The target is a YcfA family protein from the unclassified Parcubacteria group, possibly a single domain of it.

Target sequence: MGEYANVKIKKLLNFIKRLVSHNKDLQLVQGGRHNYLVKYPFWSRPFPIPFKQRIVSKFIVKDLKEALVKDNICTEEEFDNEFK

Starting antibody Fv, numbered sequentially along each chain (H: heavy, L: light; target residues have no prefix): VH: DVQLQESGPSLVKPSQTLSLTCSVTGDSISRGSWSWIRKFPGNRLEYMGYVGSNGQTYYNPSLKSRISITRDTSKNQYYLDLNSVTTEDTATYYCANAFLDYWGQGTLVTVSA VL: DIVLTQSPATLSVTPGNSVSLSCRASQSIDEALHWYQQKSHESPRLLIKYASELESGIPSRFRGRGRGTRFRLSINSVETEDFGMYFCQQHYNHLYTFGGGTKLEIK

Structure prediction before any mutation:
Amino acid sequence: MGEYANVKIKKLLNFIKRLVSHNKDLQLVQGGRHNYLVKYPFWSRPFPIPFKQRIVSKFIVKDLKEALVKDNICTEEEFDNEFK
Amino acid sequence: DVQLQESGPSLVKPSQTLSLTCSVTGDSISRGSWSWIRKFPGNRLEYMGYVGSNGQTYYNPSLKSRISITRDTSKNQYYLDLNSVTTEDTATYYCANAFLDYWGQGTLVTVSA
Amino acid sequence: DIVLTQSPATLSVTPGNSVSLSCRASQSIDEALHWYQQKSHESPRLLIKYASELESGIPSRFRGRGRGTRFRLSINSVETEDFGMYFCQQHYNHLYTFGGGTKLEIK
């Protein structure tokens, strides 16, 4: 449950880029100076991913996992194999 | 650089099935979700539904018993079938992607005896 | 269904003046609102995403704002090419709905 304590931003972004390459409903864009936005048509708002620090907060990682899995963008196993 | 274009009959008789094709160029439809929207006389827009990347569909509940959205990934086309039409189904029909930032030009379908 | 109510139905303006268009939602939709322009015999053109994000290629005189149930589209110094219909659209859930539109016409 708290196992995402050391997720590097570069690895997380590369995973998202792979999802984007296989799902045209998913977009990754730069939102501001220090964040990226993950967009999906059926989300009410973009999901922000801060990249000011090299390690992403475990709470952001967990929230992203829940959003992706809820909409079947990836499976829980696919996400956990990458980041656990 | 995605482009969408609607095609099909412009006149359909009541009780028949309205069938339209959306041809997509510049991207593969197999990896995205694709929508149908219609605009009635008087400028009212109605979202009709989509077909998703896994072949899943979502339909507006007001149309659920009459609507079918399907796709043929080998032709890069997706389709609208609307059964049992009445004159109230007269509208301009648009295809669009899931974000609704790419739209076809629209095709007017008149339902008249 | 989430009902979007646009006002006014028609807005007459002299080019060079600024206008503001209103869209109200029947429930909170956070920022899940897009704005479209549609001119005669054209398909809708996306202007604003997520209430306030300007779409690429759209002039900066267009500005969106709002959150929850109240949203506005502003056009600073209206140009002759801006006349036409404007629609808001919510994407808070899978059943997208549209407002009834505001016609922007020359005064």

All structures and binding outcomes here were predicted from computed models of the interface, not measured.

## Round 1: H:D27Y

H:Asp27, in CDR-H1, lay against Lys24 and formed a salt bridge with it. The predicted verdict on H:D27Y was destabilizing for binding, so the starting design remained the current lead. Tyrosine still touched Lys24, but the salt bridge was gone, as was a hydrogen bond from L:His91 to the Trp43 backbone. A neutral ring was probably a poor substitute for the complementary charge.

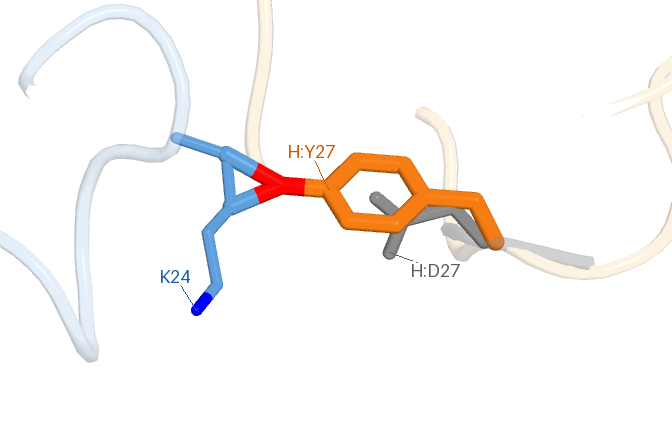
H:D27Y beside Lys24, with the old side chain gray, the new one orange and the target blue. Dashes in these pictures mark polar contacts in a single prediction; the discussion ignores those that don't recur across predictions.

## Round 2: H:F99R and L:K49Y

H:Phe99, in CDR-H3, rested against Asp25, Gln27, Lys39, Tyr40 and Pro41, while the framework residue L:Lys49 sat near the like-charged Lys39. With H:F99R and L:K49Y, the binder was expected to bind far less tightly, and both were dropped. The variant could not be placed reliably on the target. Losing the well-connected ring was a plausible cause, though neither mutation was tested alone.

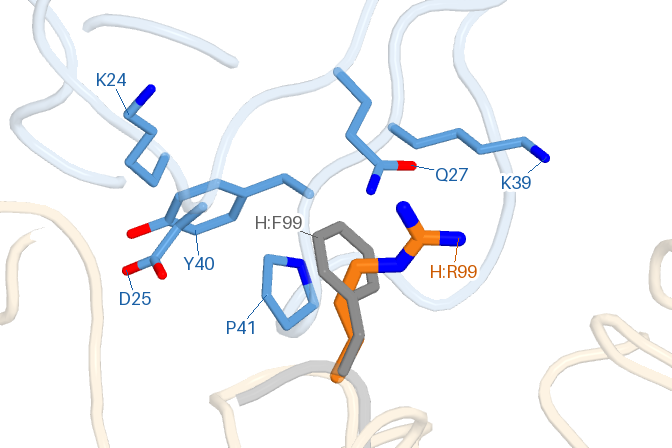
H:F99R overlaid on the earlier pose, among Asp25, Gln27, Lys39, Tyr40 and Pro41.

## Round 3: H:G32N

H:Gly32, in CDR-H1, only grazed Lys24 and Asp25. Predicted affinity was essentially flat after H:G32N, and glycine stayed. Asparagine brushed the same residues just as lightly, apparently finding no partner for its amide.

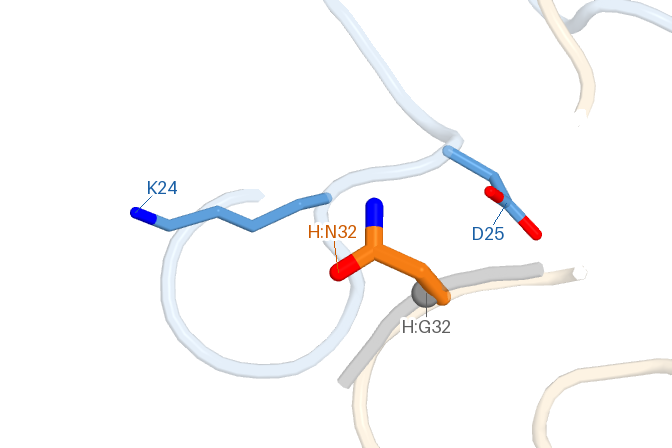
H:G32N near Lys24 and Asp25.

## Round 4: L:A32F and L:Y50K

L:Ala32, in CDR-L1, touched Ser44, and L:Tyr50, in CDR-L2, lay across Lys39, Ser44, Arg45 and Pro46. With L:A32F and L:Y50K, computed affinity fell sharply, and neither was kept. No dependable binding arrangement emerged. Phenylalanine may have crowded Ser44, or lysine may have been repelled by Lys39 and Arg45.

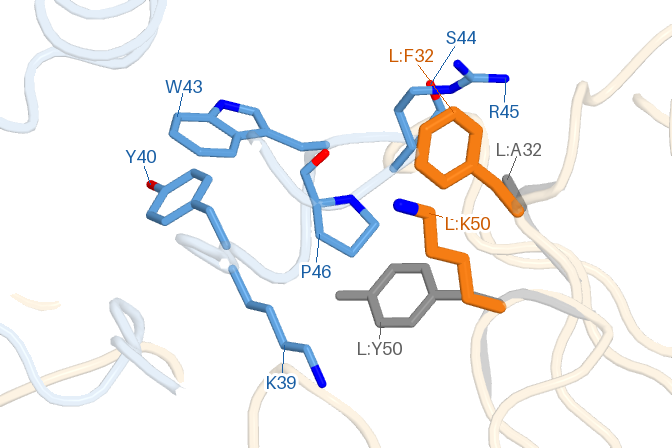
L:A32F and L:Y50K overlaid on the earlier pose, near Lys39, Ser44, Arg45 and Pro46.

## Round 5: H:S53Y and L:Y96F

H:Ser53, in CDR-H2, had no consistent target contact. L:Tyr96, in CDR-L3, met Phe42 and hydrogen-bonded to the Pro41 backbone. Together, H:S53Y and L:Y96F were predicted to stabilize binding, and this variant became the current lead. H:Tyr53 reached His22 and Asn23, while L:Phe96 gave up the hydrogen bond but stayed against Phe42. Either the added contact surface or a less polar neighbor for Phe42 could have helped.

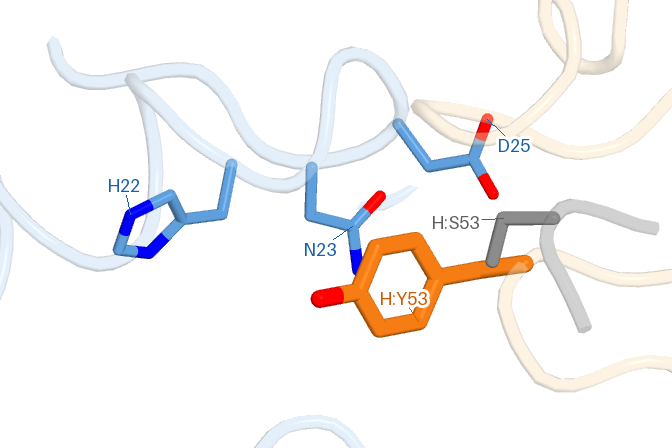
H:S53Y beside His22, Asn23 and Asp25.

## Round 6: H:S33H and H:Y53S

H:Ser33, in CDR-H1, hydrogen-bonded to Asp25 through both backbone and side chain and touched Phe42. H:Tyr53 leaned on His22 and Asn23. With H:S33H and H:Y53S, weaker binding was expected, so the current lead stood. Histidine preserved the contacts at position 33, whereas H:Ser53 lost hold of the target. That loss was the visible difference, but the bulkier histidine may also have fitted less comfortably.

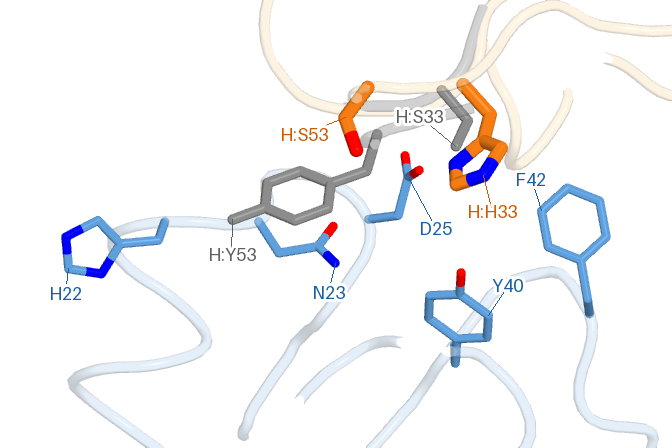
H:S33H and H:Y53S with His22, Asn23, Asp25 and Phe42.

## Round 7: L:Y50N

In the current lead, L:Tyr50 rested on Lys39 and Pro46. L:Y50N sent predicted affinity steeply down and was discarded. Asparagine made no lasting contact, L:Glu53 lost its salt bridge to Lys39, and L:Lys49 was no longer near that lysine. The ring probably supplied a broad surface for the proline and the lysine's hydrocarbon stem that a short amide could not.

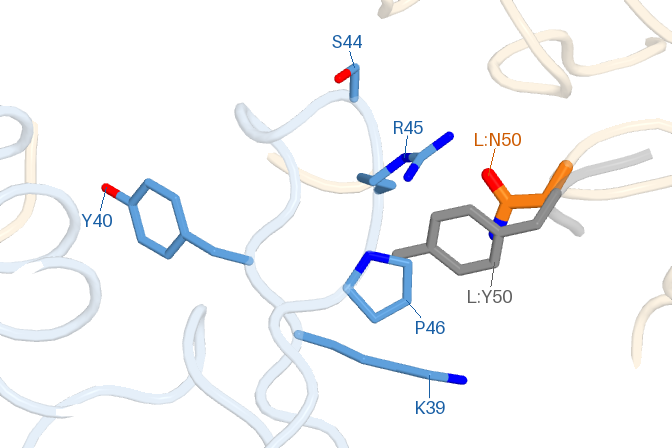
L:Y50N near Lys39 and Pro46.

## Round 8: L:H94R

L:His94, in CDR-L3, sat against Phe42. With L:H94R, modeled affinity rose, and the mutation joined the current lead. Arginine kept the Phe42 contact and added a salt bridge to Asp71, on a target helix. Its length and positive charge likely let it reach an acidic partner that histidine had left unused.

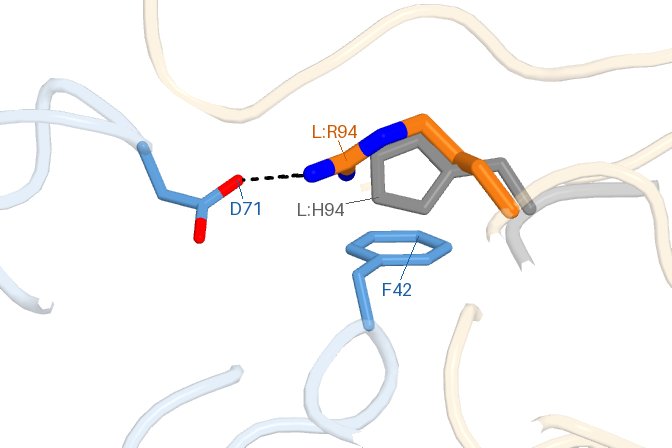
L:H94R with Phe42 and Asp71.

## Round 9: L:Y50N

L:Tyr50 still contacted Lys39 and Pro46 when L:Y50N was tried in the updated lead. The prediction was strongly destabilizing, and tyrosine was retained. Asparagine again failed to engage the target, H:Phe99 lost Tyr40, and L:Lys49 was no longer close to Lys39. New contacts from H:Gln56 to Asn72, including a hydrogen bond, apparently could not make up for the missing ring.

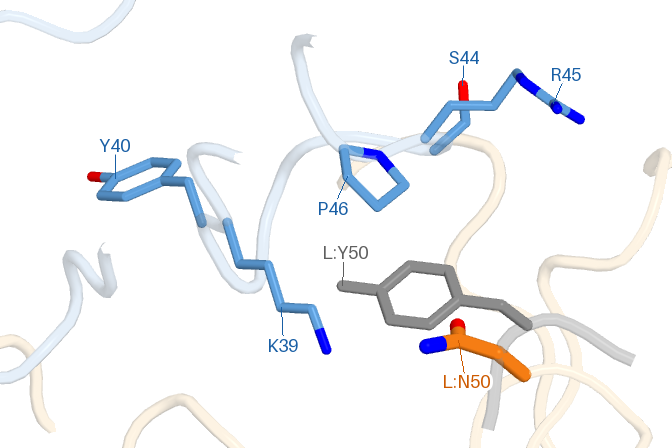
L:Y50N with Lys39, Tyr40 and Pro46.

## Round 10: H:F99K and L:R94N

H:Phe99 touched Asp25, Gln27, Tyr40 and Pro41, while L:Arg94 engaged Phe42 and Asp71. With H:F99K and L:R94N, the binder was expected to hold far less tightly, and the pair was rejected. H:Lys99 kept only Pro41, and L:Asn94 merely skimmed Phe42, Trp43 and Lys70. L:Tyr50 also lost Lys39, although hydrogen bonds appeared from H:Gln56 to Asn72 and from L:His91 to the Pro41 backbone. Removing both a ring and a salt bridge probably cost too much, in unknown proportions.

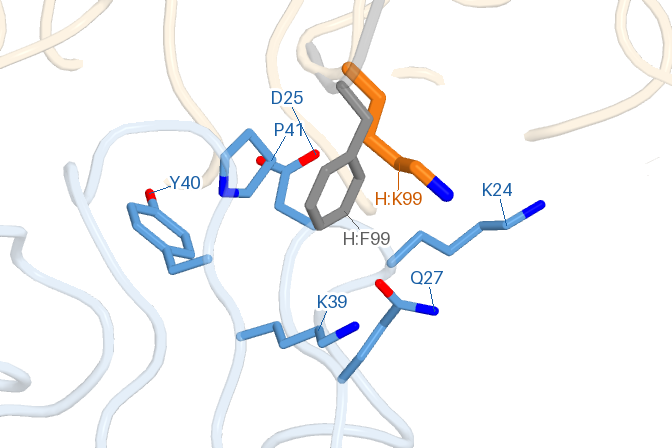
H:F99K near Asp25, Gln27, Tyr40 and Pro41.

## Round 11: H:R31H and L:F96T

H:Arg31, in CDR-H1, lay against Lys24 and shared a backbone-to-backbone hydrogen bond with it. L:Phe96 contacted Phe42. Predicted affinity went down with H:R31H and L:F96T, leaving the current lead unchanged. Histidine maintained both Lys24 interactions, but threonine had no stable contact, and L:Tyr50 slipped off Lys39. Losing the ring at position 96 was the likelier explanation, though it was not isolated.

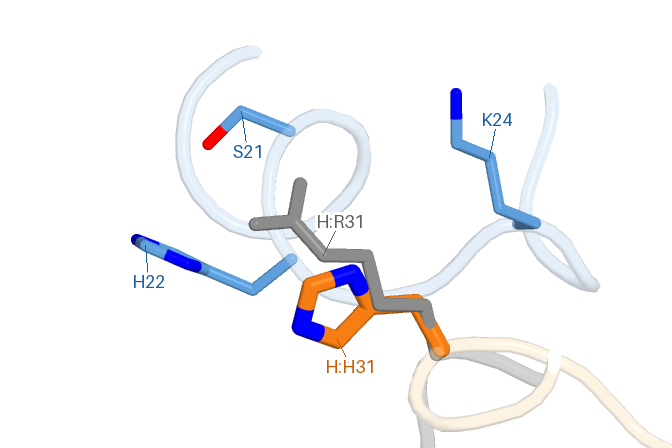
H:R31H near Ser21, His22 and Lys24.

## Round 12: H:A98S and L:F96L

H:Ala98, in CDR-H3, nestled against Pro41 and Phe42, with L:Phe96 also on Phe42. With H:A98S and L:F96L, computed affinity fell, and neither was carried forward. Serine kept alanine's contacts and added a hydrogen bond to Asp25, but leucine and H:Ser33 both lost touch with Phe42. Alongside round 11, this suggested that position 96 needed an aromatic ring rather than just a hydrophobic side chain, although a cost from serine could not be excluded.

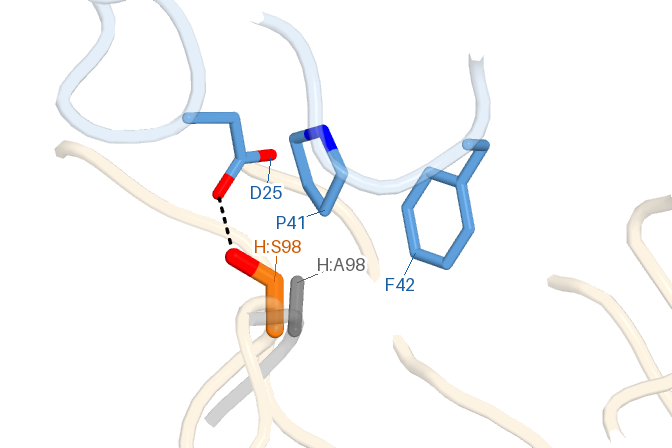
H:A98S with Asp25, Pro41 and Phe42.

## Round 13: H:F99W

H:Phe99 lay against Asp25, Gln27, Tyr40 and Pro41. The predicted verdict on H:F99W was stabilizing, and the variant became the current lead. Tryptophan covered Gln27, Lys39, Tyr40 and Pro41 and hydrogen-bonded to the Asp25 backbone. Its indole likely suited the site by combining a wider aromatic face with an NH donor, which phenylalanine's ring lacks.

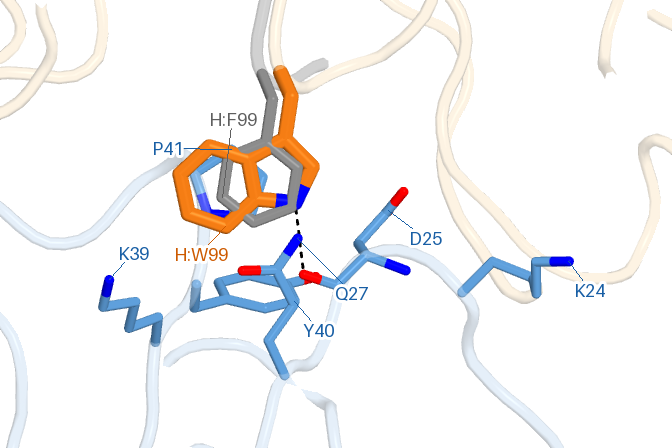
H:F99W among Asp25, Gln27, Lys39, Tyr40 and Pro41.

## Round 14: L:D30F

L:Asp30, in CDR-L1, formed a salt bridge with Arg45. With L:D30F, the binder was expected to bind about as tightly, and aspartate stayed. Phenylalanine only grazed Arg45, while L:Tyr92 settled against Ser44. Either the salt bridge contributed little, as is common for exposed ones, or the new contact offset its loss.

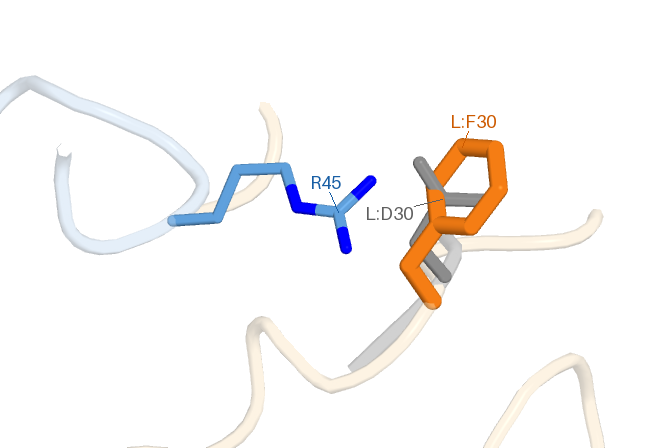
L:D30F beside Arg45.

## Round 15: L:R94K

L:Arg94 touched Phe42 and paired with Asp71. Predicted affinity was roughly level after L:R94K, so arginine was retained. Lysine preserved the salt bridge without lying against Phe42, suggesting that a long, positively charged side chain was the main requirement here.

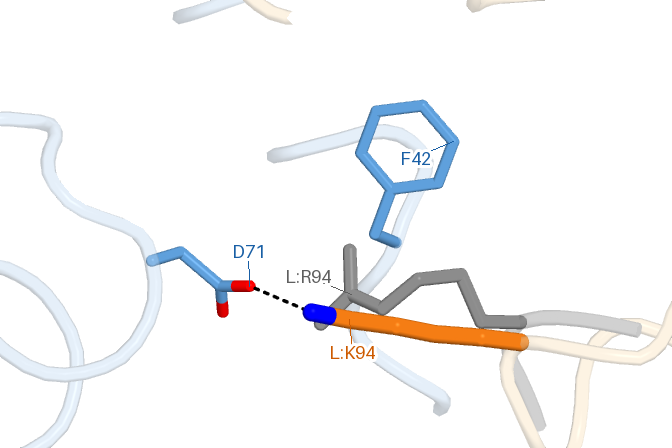
L:R94K with Phe42 and Asp71.

## Round 16: L:Y92R

L:Tyr92, in CDR-L3, made only glancing contact with Ser44. With L:Y92R, modeled affinity stayed about where it was, as did the current lead. Arginine was equally detached, so this position probably contributed little with either side chain.

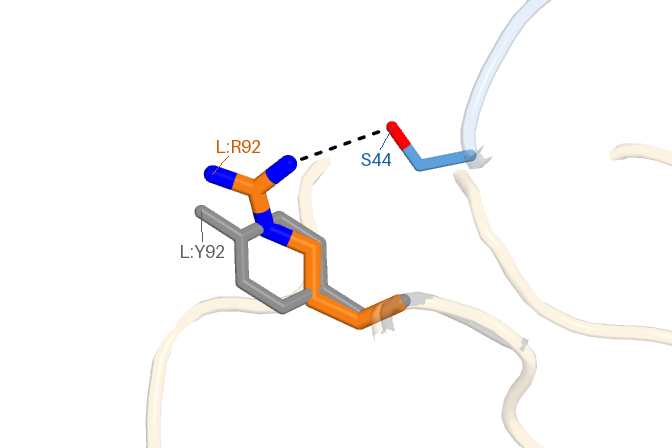
L:Y92R near Ser44.

## Round 17: H:Y53S

H:Tyr53 rested on His22 and Asn23. On its own, H:Y53S was predicted to be about neutral for binding, and tyrosine stayed. Serine just brushed Asn23, so the ring's contacts seemed dispensable in this lead. That pointed toward L:Y96F for the gain in round 5 and H:S33H for the loss in round 6, but only tentatively, because the lead had since changed.

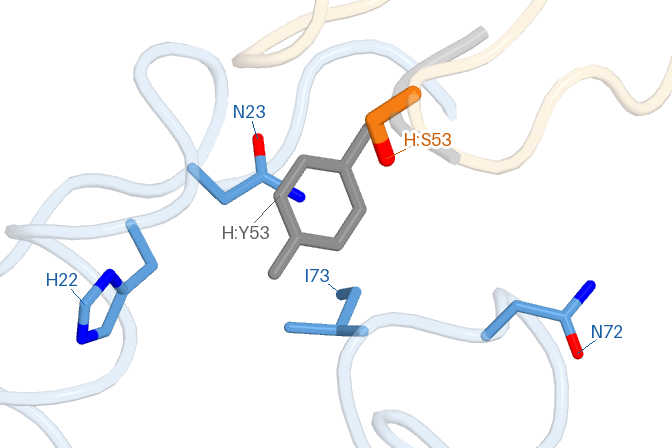
H:Y53S near His22 and Asn23.

## Round 18: H:G32Y

H:Gly32 lightly brushed Asn23 and Asp25. With H:G32Y, the binder was expected to bind about as tightly, and the mutation was not adopted. Tyrosine lay against Lys24, but H:Asp27 stopped doing so. One contact apparently replaced another for no net gain.

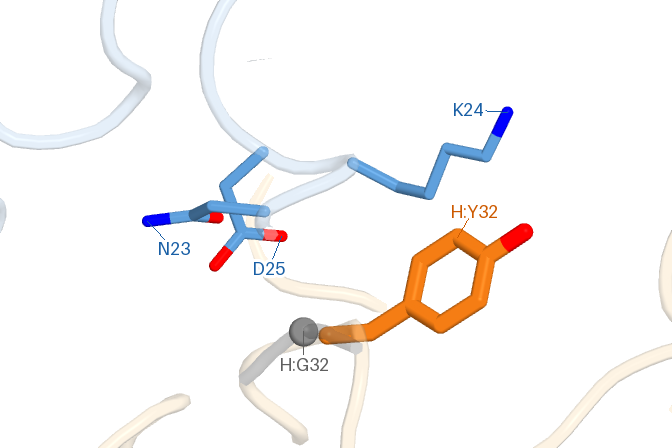
H:G32Y with Asn23, Lys24 and Asp25.

## What the predictions favor

The best design was the lead from round 13, carrying H:S53Y, H:F99W, L:H94R and L:Y96F. It had a confidently modeled interface and was predicted to bind far better than the starting antibody.

Final sequence: VH: DVQLQESGPSLVKPSQTLSLTCSVTGDSISRGSWSWIRKFPGNRLEYMGYVGYNGQTYYNPSLKSRISITRDTSKNQYYLDLNSVTTEDTATYYCANAWLDYWGQGTLVTVSA VL: DIVLTQSPATLSVTPGNSVSLSCRASQSIDEALHWYQQKSHESPRLLIKYASELESGIPSRFRGRGRGTRFRLSINSVETEDFGMYFCQQHYNRLFTFGGGTKLEIK

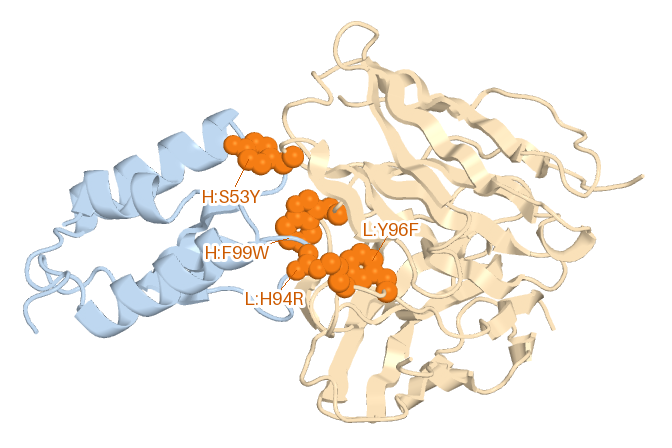
The final complex, with the target pale blue, the binder pale orange and the side chains that differ from the start as orange spheres.

The predictions favored aromatic rings along the target's Lys39 to Pro46 stretch: tryptophan at H:99 over Lys39, Tyr40 and Pro41, tyrosine at L:50 against Lys39 and Pro46, and, less certainly, phenylalanine at L:96 against Phe42. They also favored complementary charges, with aspartate at H:27 for Lys24 and arginine or lysine at L:94 for Asp71. Small residues at H:33, H:98 and L:32 looked safest, though each was changed only alongside another mutation. H:32, H:53, L:30 and L:92 tolerated the single substitutions tried in place of the lead's residues.

The clearest things to avoid were shrinking L:Tyr50 to a small polar residue and giving up the charge at H:27. Paired mutations also argued against positive charges at H:99 or L:50 and nonaromatic residues at L:96. New hydrogen bonds elsewhere did not rescue predicted binding once one of these rings was gone.